# Editing a nanobody against UPF0102 protein A2243_00370

The target is UPF0102 protein A2243_00370, from an unclassified member of Candidatus Omnitrophota.

Target sequence: MTFQRKKLGKEGEEAAVKFLVSNGYKIIKKNFRNYLGEIDIIAEDKDTICFVEVKTRSSDQYDSPFEAVSPKKQVKITRVAVSYLQSIDKMEAKARFDVIGIDYEKEGKERISIVKDAFEAQY

Starting nanobody, numbered sequentially rather than by an antibody scheme: QVQLQESGGGLVEAGGSLRLSCLGSGLTSSLFLVGWFRQAPGKEREFVASIGLYLPGTNYADSVKGRFTISRDNAKNTVYLQMSSLKPEDTAVYYCAGEDLSDNVVWGQGTQVTVSS

Structure prediction before any mutation:
């Protein structure tokens, strides 16, 4: 289980990065971590800084890249995002939260989708 | 240490308007959330409004929705509370408070708002 999750996580990260780049995003950081938590990908979509959460699922579950990030997770991601913006002194930057869903089907095929502006900052 | 200073309080007739200011050196570099609270004589301090400093997001108490507007000017390290359609029950000392990412809260000294009928 642990080995498969680490492998899928790395492959999932690589798939998400390729998807973002193919959609015009510029990757700023991957696996951003600090004392407050972590953000999977920080990227730029034109003039907007995007804090990207990557969700992966393995099942016949209905395709829902739109499954909400939990309220607790939203608060944690918000705080990490603020800490990043403070560290680069970008008080007036345009920023948003995006969610990438990666659904792995039985045949090893993957479907990747994105929800731009998936949630607002949670205080 | 961020220190907050409120201003703009005073005496105003019912139906009138006032704009409060909350100024703090280092407000935008240290805090991520700023709010206004108020305390009427003999009552507990209550939430009025809040605004995020780096990311969008405002919140208002139901009693002030549609009448009060919180805003910020990061270049001036200032958060504003525009109060309109003021009522006698809005009479209180108004406090500015800020929160940092370590859950520390700092308070201003307060500014008196008095709404006469």
């Amino acid at each position: 289980m642990t080995f498969q999750r680490k492998k899928l996580g790395k492959e999932g990260e690589e798939a998400a990065v390729k998807f973002l780049v193919s959609n015009g995003y510029k990757i700023i950081k991957k696996n951003f971590r600090n004392y407050l938590g972590e953000i999977d990908i920080i990227a730029e979509d034109k003039d907007t800084i995007c804090f990207v959460e990557v969700k992966t699922r393995s099942s016949d579950q209905y395709d829902s890249p739109f499954e909400a990030v939990s309220p607790k997770k939203q608060v944690k991601i918000t705080r990490v995002a603020v800490s990043y913006l403070q560290s680069i002194d970008k008080m007036e930057a345009k920023a948003r939260f995006d969610v990438i869903g990666i659904d792995y089907e039985k045949e090893g095929k993957e479907r990747i989708s994105i929800v731009k502006d998936a949630f607002e900052a949670q205080y | 240490q961020v220190q907050l200073q409120e201003s703009g309080g005073g005496l105003v007739e019912a139906g009138g308007s006032l704009r409060l200011s909350c100024l703090g050196s280092g407000l935008t570099s240290s805090l991520f959330l700023v709010g206004w609270f108020r305390q009427a004589p003999g009552k507990e301090r209550e939430f009025v409004a809040s605004i995020g400093l780096y990311l969008p997001g405002t919140n208002y108490a139901d009693s002030v929705k549609g009448r009060f507007t919180i805003s910020r000017d990061n270049a001036k390290n200032t958060v504003y509370l525009q109060m309109s359609s003021l009522k006698p029950e809005d009479t209180a000392v108004y406090y500015c408070a800020g929160e940092d990412l370590s859950d520390n809260v700092v308070w201003g000294q307060g500014t008196q708002v008095t709404v006469s009928s």

All structures and effects on binding described here are computed predictions, not measurements.

## Leu31→Asn/Leu33→Trp

Is the Leu31→Asn/Leu33→Trp nanobody predicted to bind more strongly than its parent, the starting design? No, much more weakly.

In the parent's CDR1, Leu31 only grazes the target's Gln86, while Leu33 rests against target Tyr123. The edited nanobody cannot be placed on the target with confidence. Tryptophan may be too bulky beside Tyr123, but its effect cannot be separated from that of the polar asparagine.

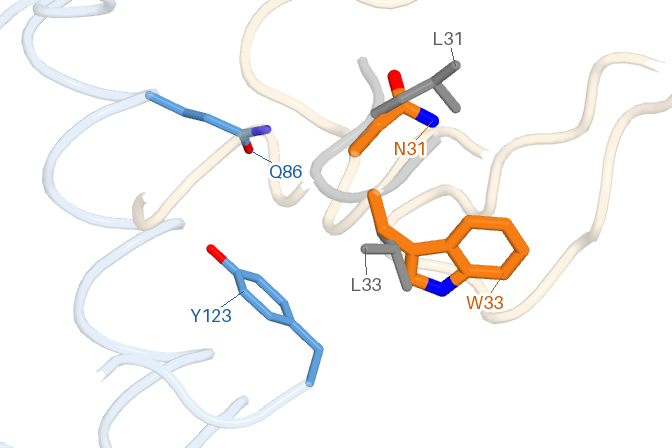
Leu31→Asn/Leu33→Trp is laid onto the parent's pose near Gln86 and Tyr123, with old side chains in gray, new ones in orange and target residues in blue. Dashes in these pictures mark polar contacts in a single prediction; the text counts only contacts that most of the models share.

## Ser29→Phe

Does the Ser29→Phe design lose predicted affinity? Yes, a great deal.

Ser29, in CDR1, makes only glancing contact with target Gln86, so a lost contact hardly explains the result. No reliable complex emerges with phenylalanine, perhaps because the loop cannot hold a large ring here and keep its shape.

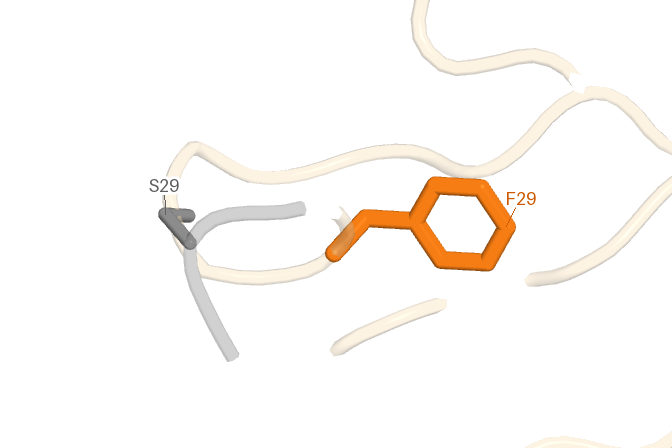
Ser29→Phe is laid onto the parent's pose, with no target residue close enough to draw.

## Gly52→Lys

With Gly52→Lys, would you expect a stronger or weaker binder? The prediction is far weaker.

Gly52, in CDR2, just brushes target Tyr123, and the lysine design finds no convincing binding position. Glycine fits tight spaces and allows unusual backbone angles, and a long, charged side chain could spoil either advantage.

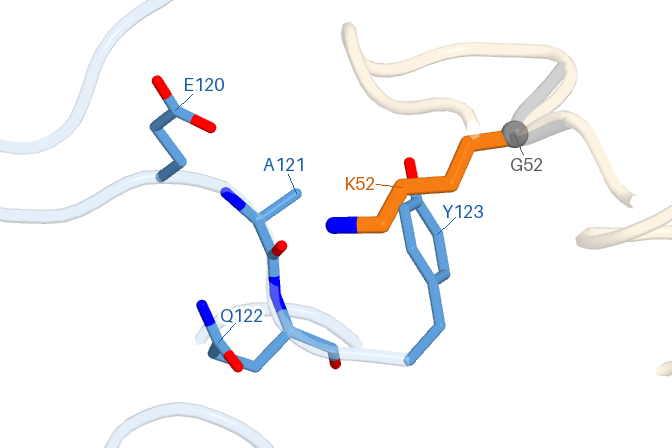
Gly52→Lys is overlaid on the parent's pose beside target residues Glu120 through Tyr123.

## Leu33→Pro

Is the Leu33→Pro design modelled as a stronger binder? No, as a much weaker one.

The parent's Leu33 offers a nonpolar surface to target Tyr123. With proline, the whole placement becomes uncertain. Proline has less reach, restricts the backbone and lacks an amide hydrogen, so it may both shrink this contact and distort the end of CDR1.

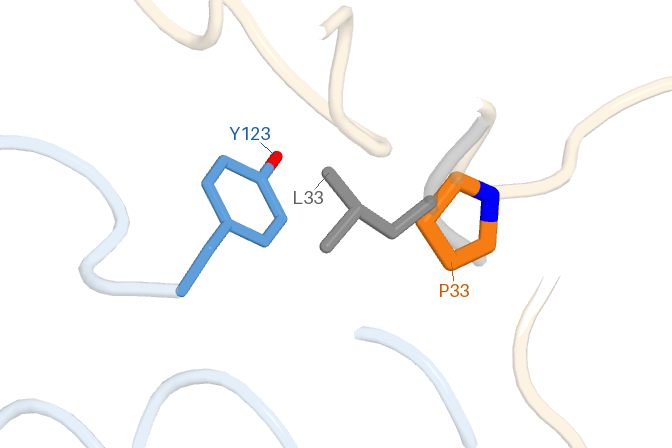
Leu33→Pro appears on the parent's pose next to target Tyr123.

## Phe32→Gly/Leu53→Phe

Does Phe32→Gly/Leu53→Phe cost affinity? Yes, the computed loss is large.

Phe32 in CDR1 lies against the target's Val82 and Tyr123, whereas Leu53 in CDR2 scarcely reaches target Met91. The new design gives no trustworthy complex. Removing a ring that links a target helix to a target loop is a plausible cause, although the extra bulk at position 53 could also matter.

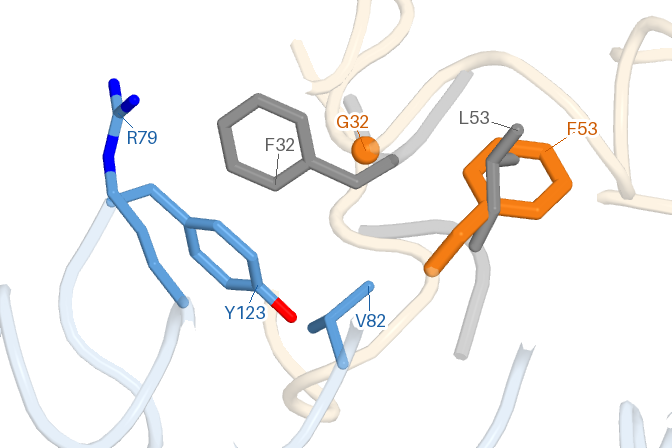
Phe32→Gly/Leu53→Phe is laid onto the parent's pose with target Arg79, Val82 and Tyr123.

## Gly52→Lys/Leu53→Val

Would Gly52→Lys/Leu53→Val make a stronger or weaker binder? A far weaker one, by prediction.

These CDR2 residues lightly touch target Tyr123 and Met91, respectively, and after the edits the binding position is unresolved. Gly52→Lys does similar damage alone, so it is probably enough to explain the result. Shortening its neighbour brings no rescue.

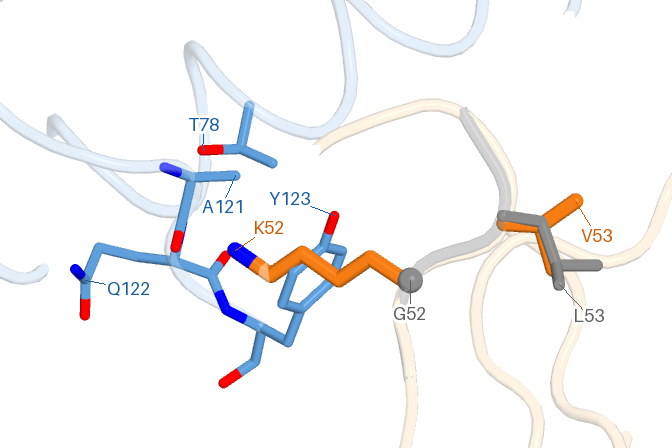
Gly52→Lys/Leu53→Val is overlaid on the parent's pose near target Thr78, Ala121, Gln122 and Tyr123.

## Tyr54→Glu

Is the Tyr54→Glu design a stronger binder? No, its predicted binding is far weaker.

Tyr54 in CDR2 nestles among the target's Val82, Leu85, Gln86, Lys90 and Met91, where a helix gives way to a loop. The glutamate design has no dependable placement. A carboxylate is costly to bury and probably cannot replace a broad ring on this surface, even with Lys90 nearby.

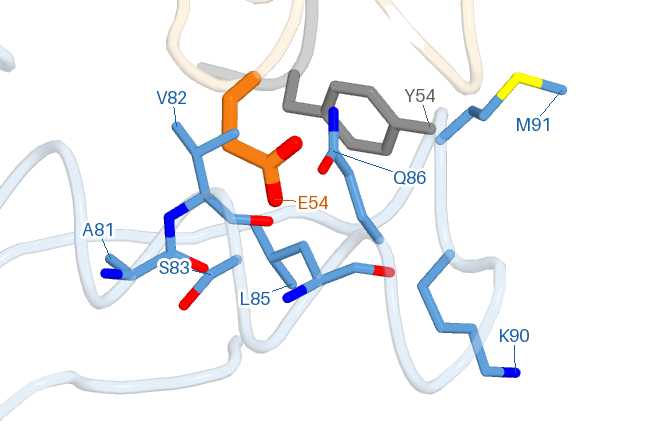
Tyr54→Glu is shown on the parent's pose among target residues including Val82, Leu85, Gln86, Lys90 and Met91.

## Asp100→Thr/Ser102→Asp

Does the Asp100→Thr/Ser102→Asp design lose affinity? No, it gains predicted affinity and becomes the new parent.

In CDR3, position 100 makes no lasting target contact before or after. Ser102 only skims target Tyr35, but Asp102 forms a hydrogen bond to it, and a carboxylate is a good partner for a tyrosine hydroxyl. Elsewhere, binder Ser29 gains a backbone hydrogen bond to target Gln86, while binder Thr28 loses its packing against target Met91. The Tyr35 bond is a likely contributor, though neither edit is tested alone.

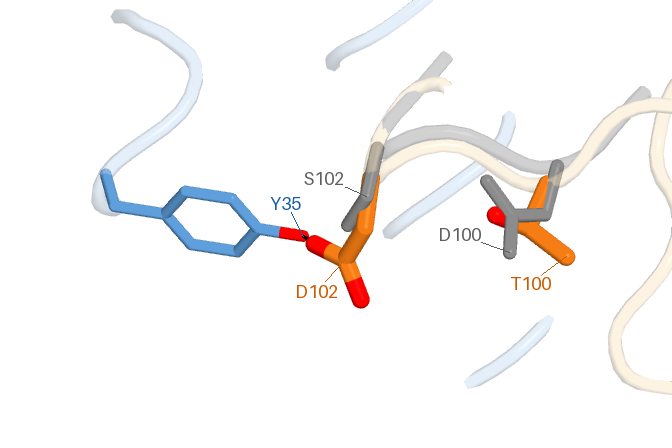
Asp100→Thr/Ser102→Asp is shown with target Tyr35.

## Gly57→Glu

If Gly57→Glu is made, is the result stronger or weaker? It is predicted to be much weaker than the new parent.

Gly57 in CDR2 lies at the edge of contact with target Tyr123, and the edit leaves no well-defined complex. So light a contact explains little. The loop may need glycine's small size or flexibility, or the added charge may be unwelcome.

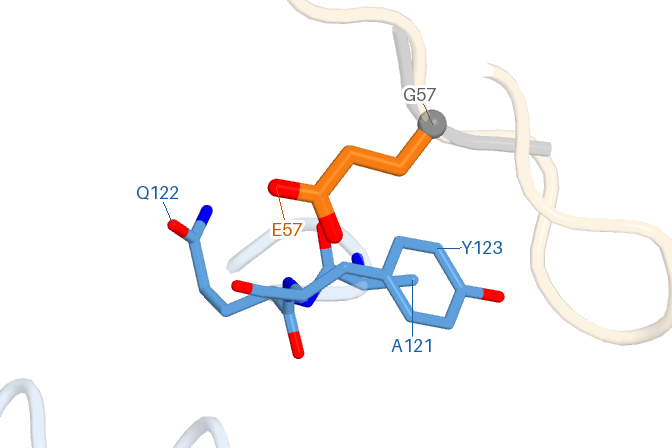
Gly57→Glu is laid onto the parent's pose beside target Ala121, Gln122 and Tyr123.

## Leu33→Val/Pro56→Arg

Is the Leu33→Val/Pro56→Arg design a stronger binder? No, it is expected to bind about as well, and the parent stays.

Val33 keeps leucine's contact with target Tyr123, suggesting that a smaller aliphatic residue suffices. In CDR2, Pro56 grazes target Ala121, and Arg56 only grazes Ala121 and Glu120, forming no salt bridge. Binder Asn74 adds packing against target Glu92 without an evident net benefit.

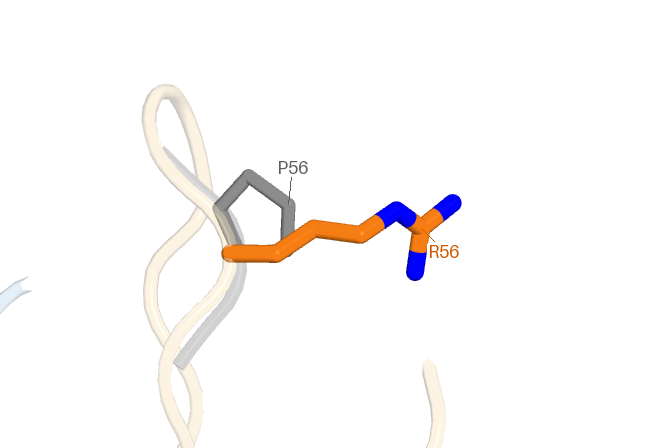
Pro56→Arg is shown with no target residue near enough to draw.

## Thr28→Tyr/Pro56→Gly

Does Thr28→Tyr/Pro56→Gly give up affinity? No, computed affinity rises, and both edits are carried forward.

Thr28 in CDR1 has no consistent contact in the parent, whereas Tyr28 reaches target Met91, whose sulfur-containing side chain suits an aromatic partner. Binder Leu53 also settles against Met91. Position 56 goes from brushing target Ala121 to making a backbone hydrogen bond with target Tyr123, while binder Leu55 loses its own bond to that residue. Glycine's flexibility and free amide may permit the exchange. Either edit, or both, could account for the gain.

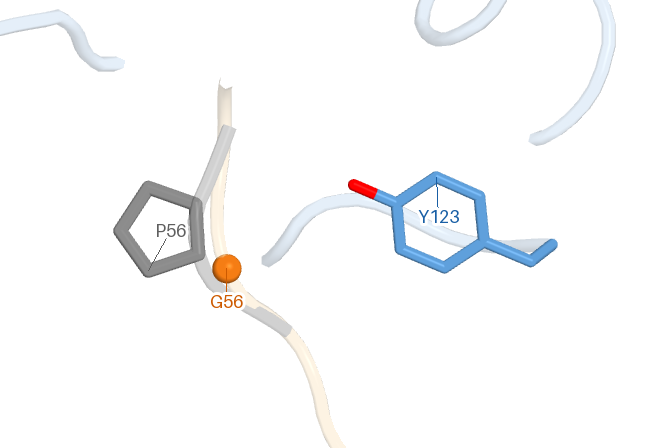
Pro56→Gly is shown beside target Tyr123.

## Phe32→Trp/Leu55→Ala

Would you call Phe32→Trp/Leu55→Ala stronger or weaker than the parent? Far weaker, according to the prediction.

Trp32 keeps phenylalanine's contacts with target Val82 and Tyr123 and adds Arg79. Leu55 in CDR2 fills a hydrophobic patch of target Ala81, Val82, Leu85, Phe97 and Ala121. Alanine retains only Phe97, though it gains a backbone hydrogen bond to Tyr123. The lost packing seems to outweigh the new contacts, but strain from tryptophan cannot be excluded.

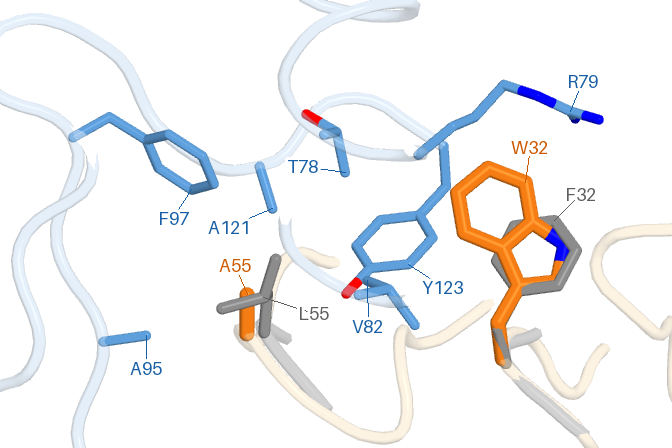
Phe32→Trp/Leu55→Ala is shown among target residues including Arg79, Val82, Phe97, Ala121 and Tyr123.

## Phe32→His/Tyr54→Thr

Does Phe32→His/Tyr54→Thr make a stronger binder? No, modelled binding falls sharply.

In the parent, both rings lean on target Val82, with Phe32 extending to Tyr123 and Tyr54 toward Leu85 and Met91. With histidine and threonine, no credible complex forms. One is more polar and the other much shorter than the residue it replaces, so together they probably cover this surface poorly.

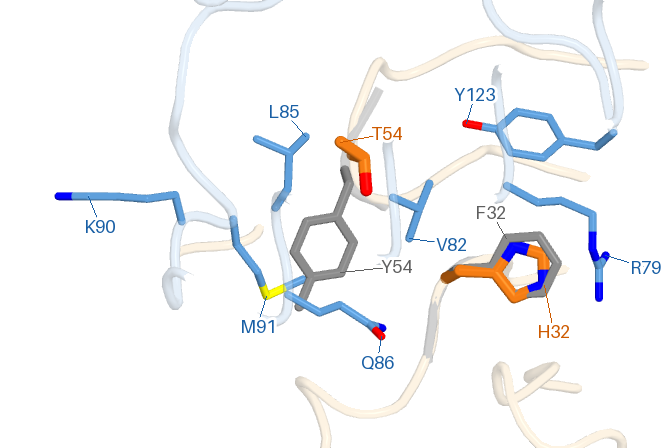
Phe32→His/Tyr54→Thr is overlaid on the parent's pose with target residues including Val82, Leu85, Met91 and Tyr123.

## Glu99→Lys

Does the Glu99→Lys design lose affinity? No, predicted affinity improves, making this the next parent.

Glu99 in CDR3 forms a salt bridge with target Arg79 in the starting design, but has no stable contact in the parent. Lys99 sits near Arg79, where two positive charges should repel, so the local contacts do not explain the gain. Framework Asn74 acquires a hydrogen bond to the backbone of target Met91, which may reflect a small shift across the interface.

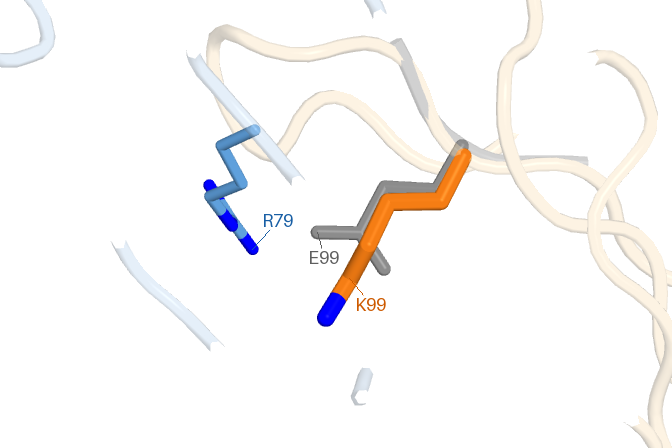
Glu99→Lys is shown with target Arg79.

## Phe32→Ile

With Phe32→Ile, is binding stronger or weaker? Weaker in the prediction, so phenylalanine stays.

Isoleucine still contacts target Val82 and Tyr123. Binder Leu55 regains its backbone bond to Tyr123 but loses target Ala81, and binder Asn74 loses its bond to target Met91. A branched side chain may seat the nanobody differently from a flat ring, so hydrophobicity alone seems insufficient here.

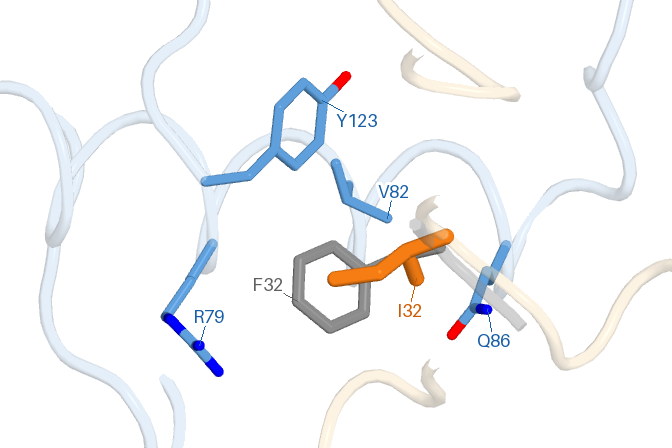
Phe32→Ile is shown with target Arg79, Val82, Gln86 and Tyr123.

## Leu55→Val/Gly57→Tyr

Is the Leu55→Val/Gly57→Tyr design a stronger binder? No, it is computed to be much weaker.

The parent's Leu55 reaches into the patch around target Phe97, while Gly57 skims target Ala121 and Tyr123. The edited design cannot be positioned reliably. Valine may be too short, tyrosine may crowd the loop, or both.

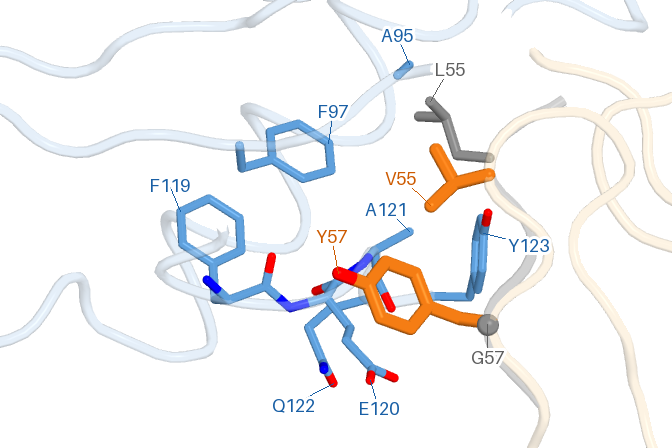
Leu55→Val/Gly57→Tyr is laid onto the parent's pose near target Ala95, Phe97 and Phe119 through Tyr123.

## Ser29→Leu

Does Ser29→Leu lose affinity for the target? Yes, the predicted drop is steep.

In this parent, Ser29 touches target Met91 and makes a backbone hydrogen bond to target Gln86. With leucine, the binding arrangement is uncertain. As with phenylalanine earlier, a larger hydrophobic side chain appears not to fit this part of CDR1.

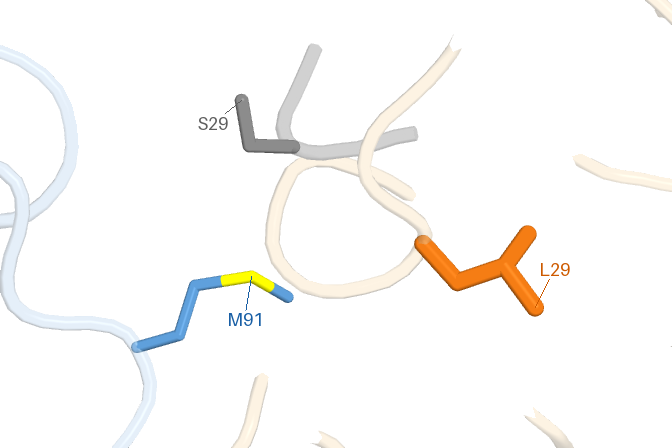
Ser29→Leu is overlaid on the parent's pose beside target Met91.

## Ser29→Leu/Tyr54→Glu

Would Ser29→Leu/Tyr54→Glu be stronger or weaker? Far weaker is the prediction.

Ser29 and Tyr54 both engage the target's Gln86 and Met91 in the parent, and replacing them yields no convincing complex. Each edit is damaging alone, and there is no sign that one compensates for the other.

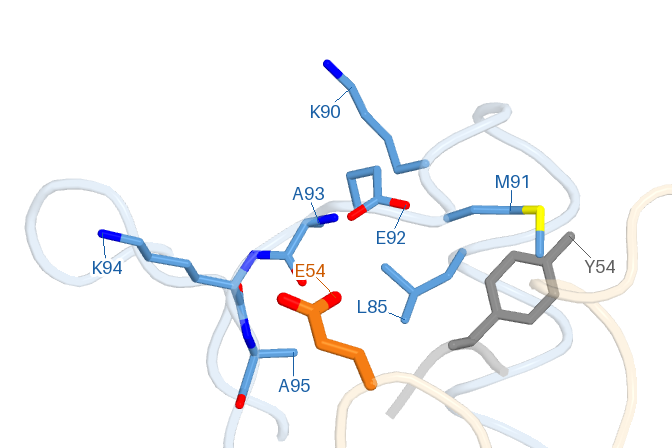
Tyr54→Glu is laid onto the parent's pose with target Leu85 and Lys90 through Ala95.

## The best design and what this target wants

The best design carries Thr28→Tyr/Pro56→Gly/Glu99→Lys/Asp100→Thr/Ser102→Asp. It is predicted to bind far better than the starting nanobody, and its interface is modelled with confidence.

Final sequence: QVQLQESGGGLVEAGGSLRLSCLGSGLYSSLFLVGWFRQAPGKEREFVASIGLYLGGTNYADSVKGRFTISRDNAKNTVYLQMSSLKPEDTAVYYCAGKTLDDNVVWGQGTQVTVSS

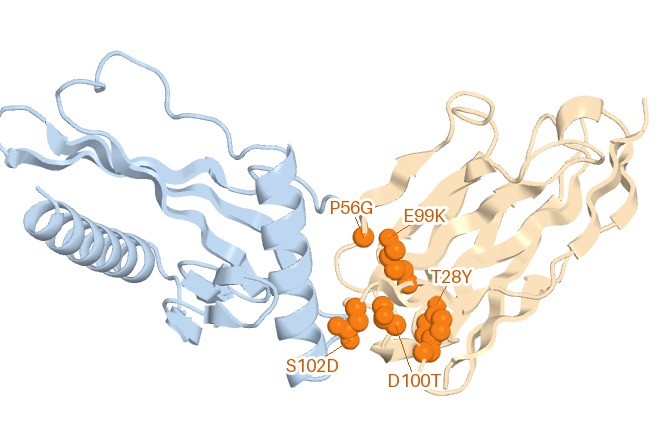
The whole final complex shows the target in pale blue and the binder in pale orange, with side chains that differ from the start as orange spheres.

The predictions favor close hydrophobic coverage of the target helix around Val82 and Leu85, together with nearby Phe97 and Tyr123. On the binder, that means aromatic Phe32 and Tyr54, a full-length leucine at 55 and a modest aliphatic residue at 33. The evidence for Leu55 comes from its contacts and from paired edits.

Around this core, the favored design gathers Tyr28, Ser29, Leu53 and Asn74 against target Met91. Its backbone bonds to target Gln86 through Ser29 and Ser30, and to target Tyr123 through Gly56. In CDR3, Asp102 pairs with target Tyr35. Binder Leu101 packs between target Leu36 and the helix, and binder Asp103 forms a salt bridge with target Arg79, although neither position is tested by an edit. Lysine is favored over glutamate at 99 for reasons that remain unclear.

The predictions argue against shrinking the core side chains or making them polar, against proline at 33, and against large or charged replacements for the binder's Ser29, Gly52 and Gly57. These small residues hardly touch the target in the starting design, yet every design that enlarges one is predicted to bind far more weakly.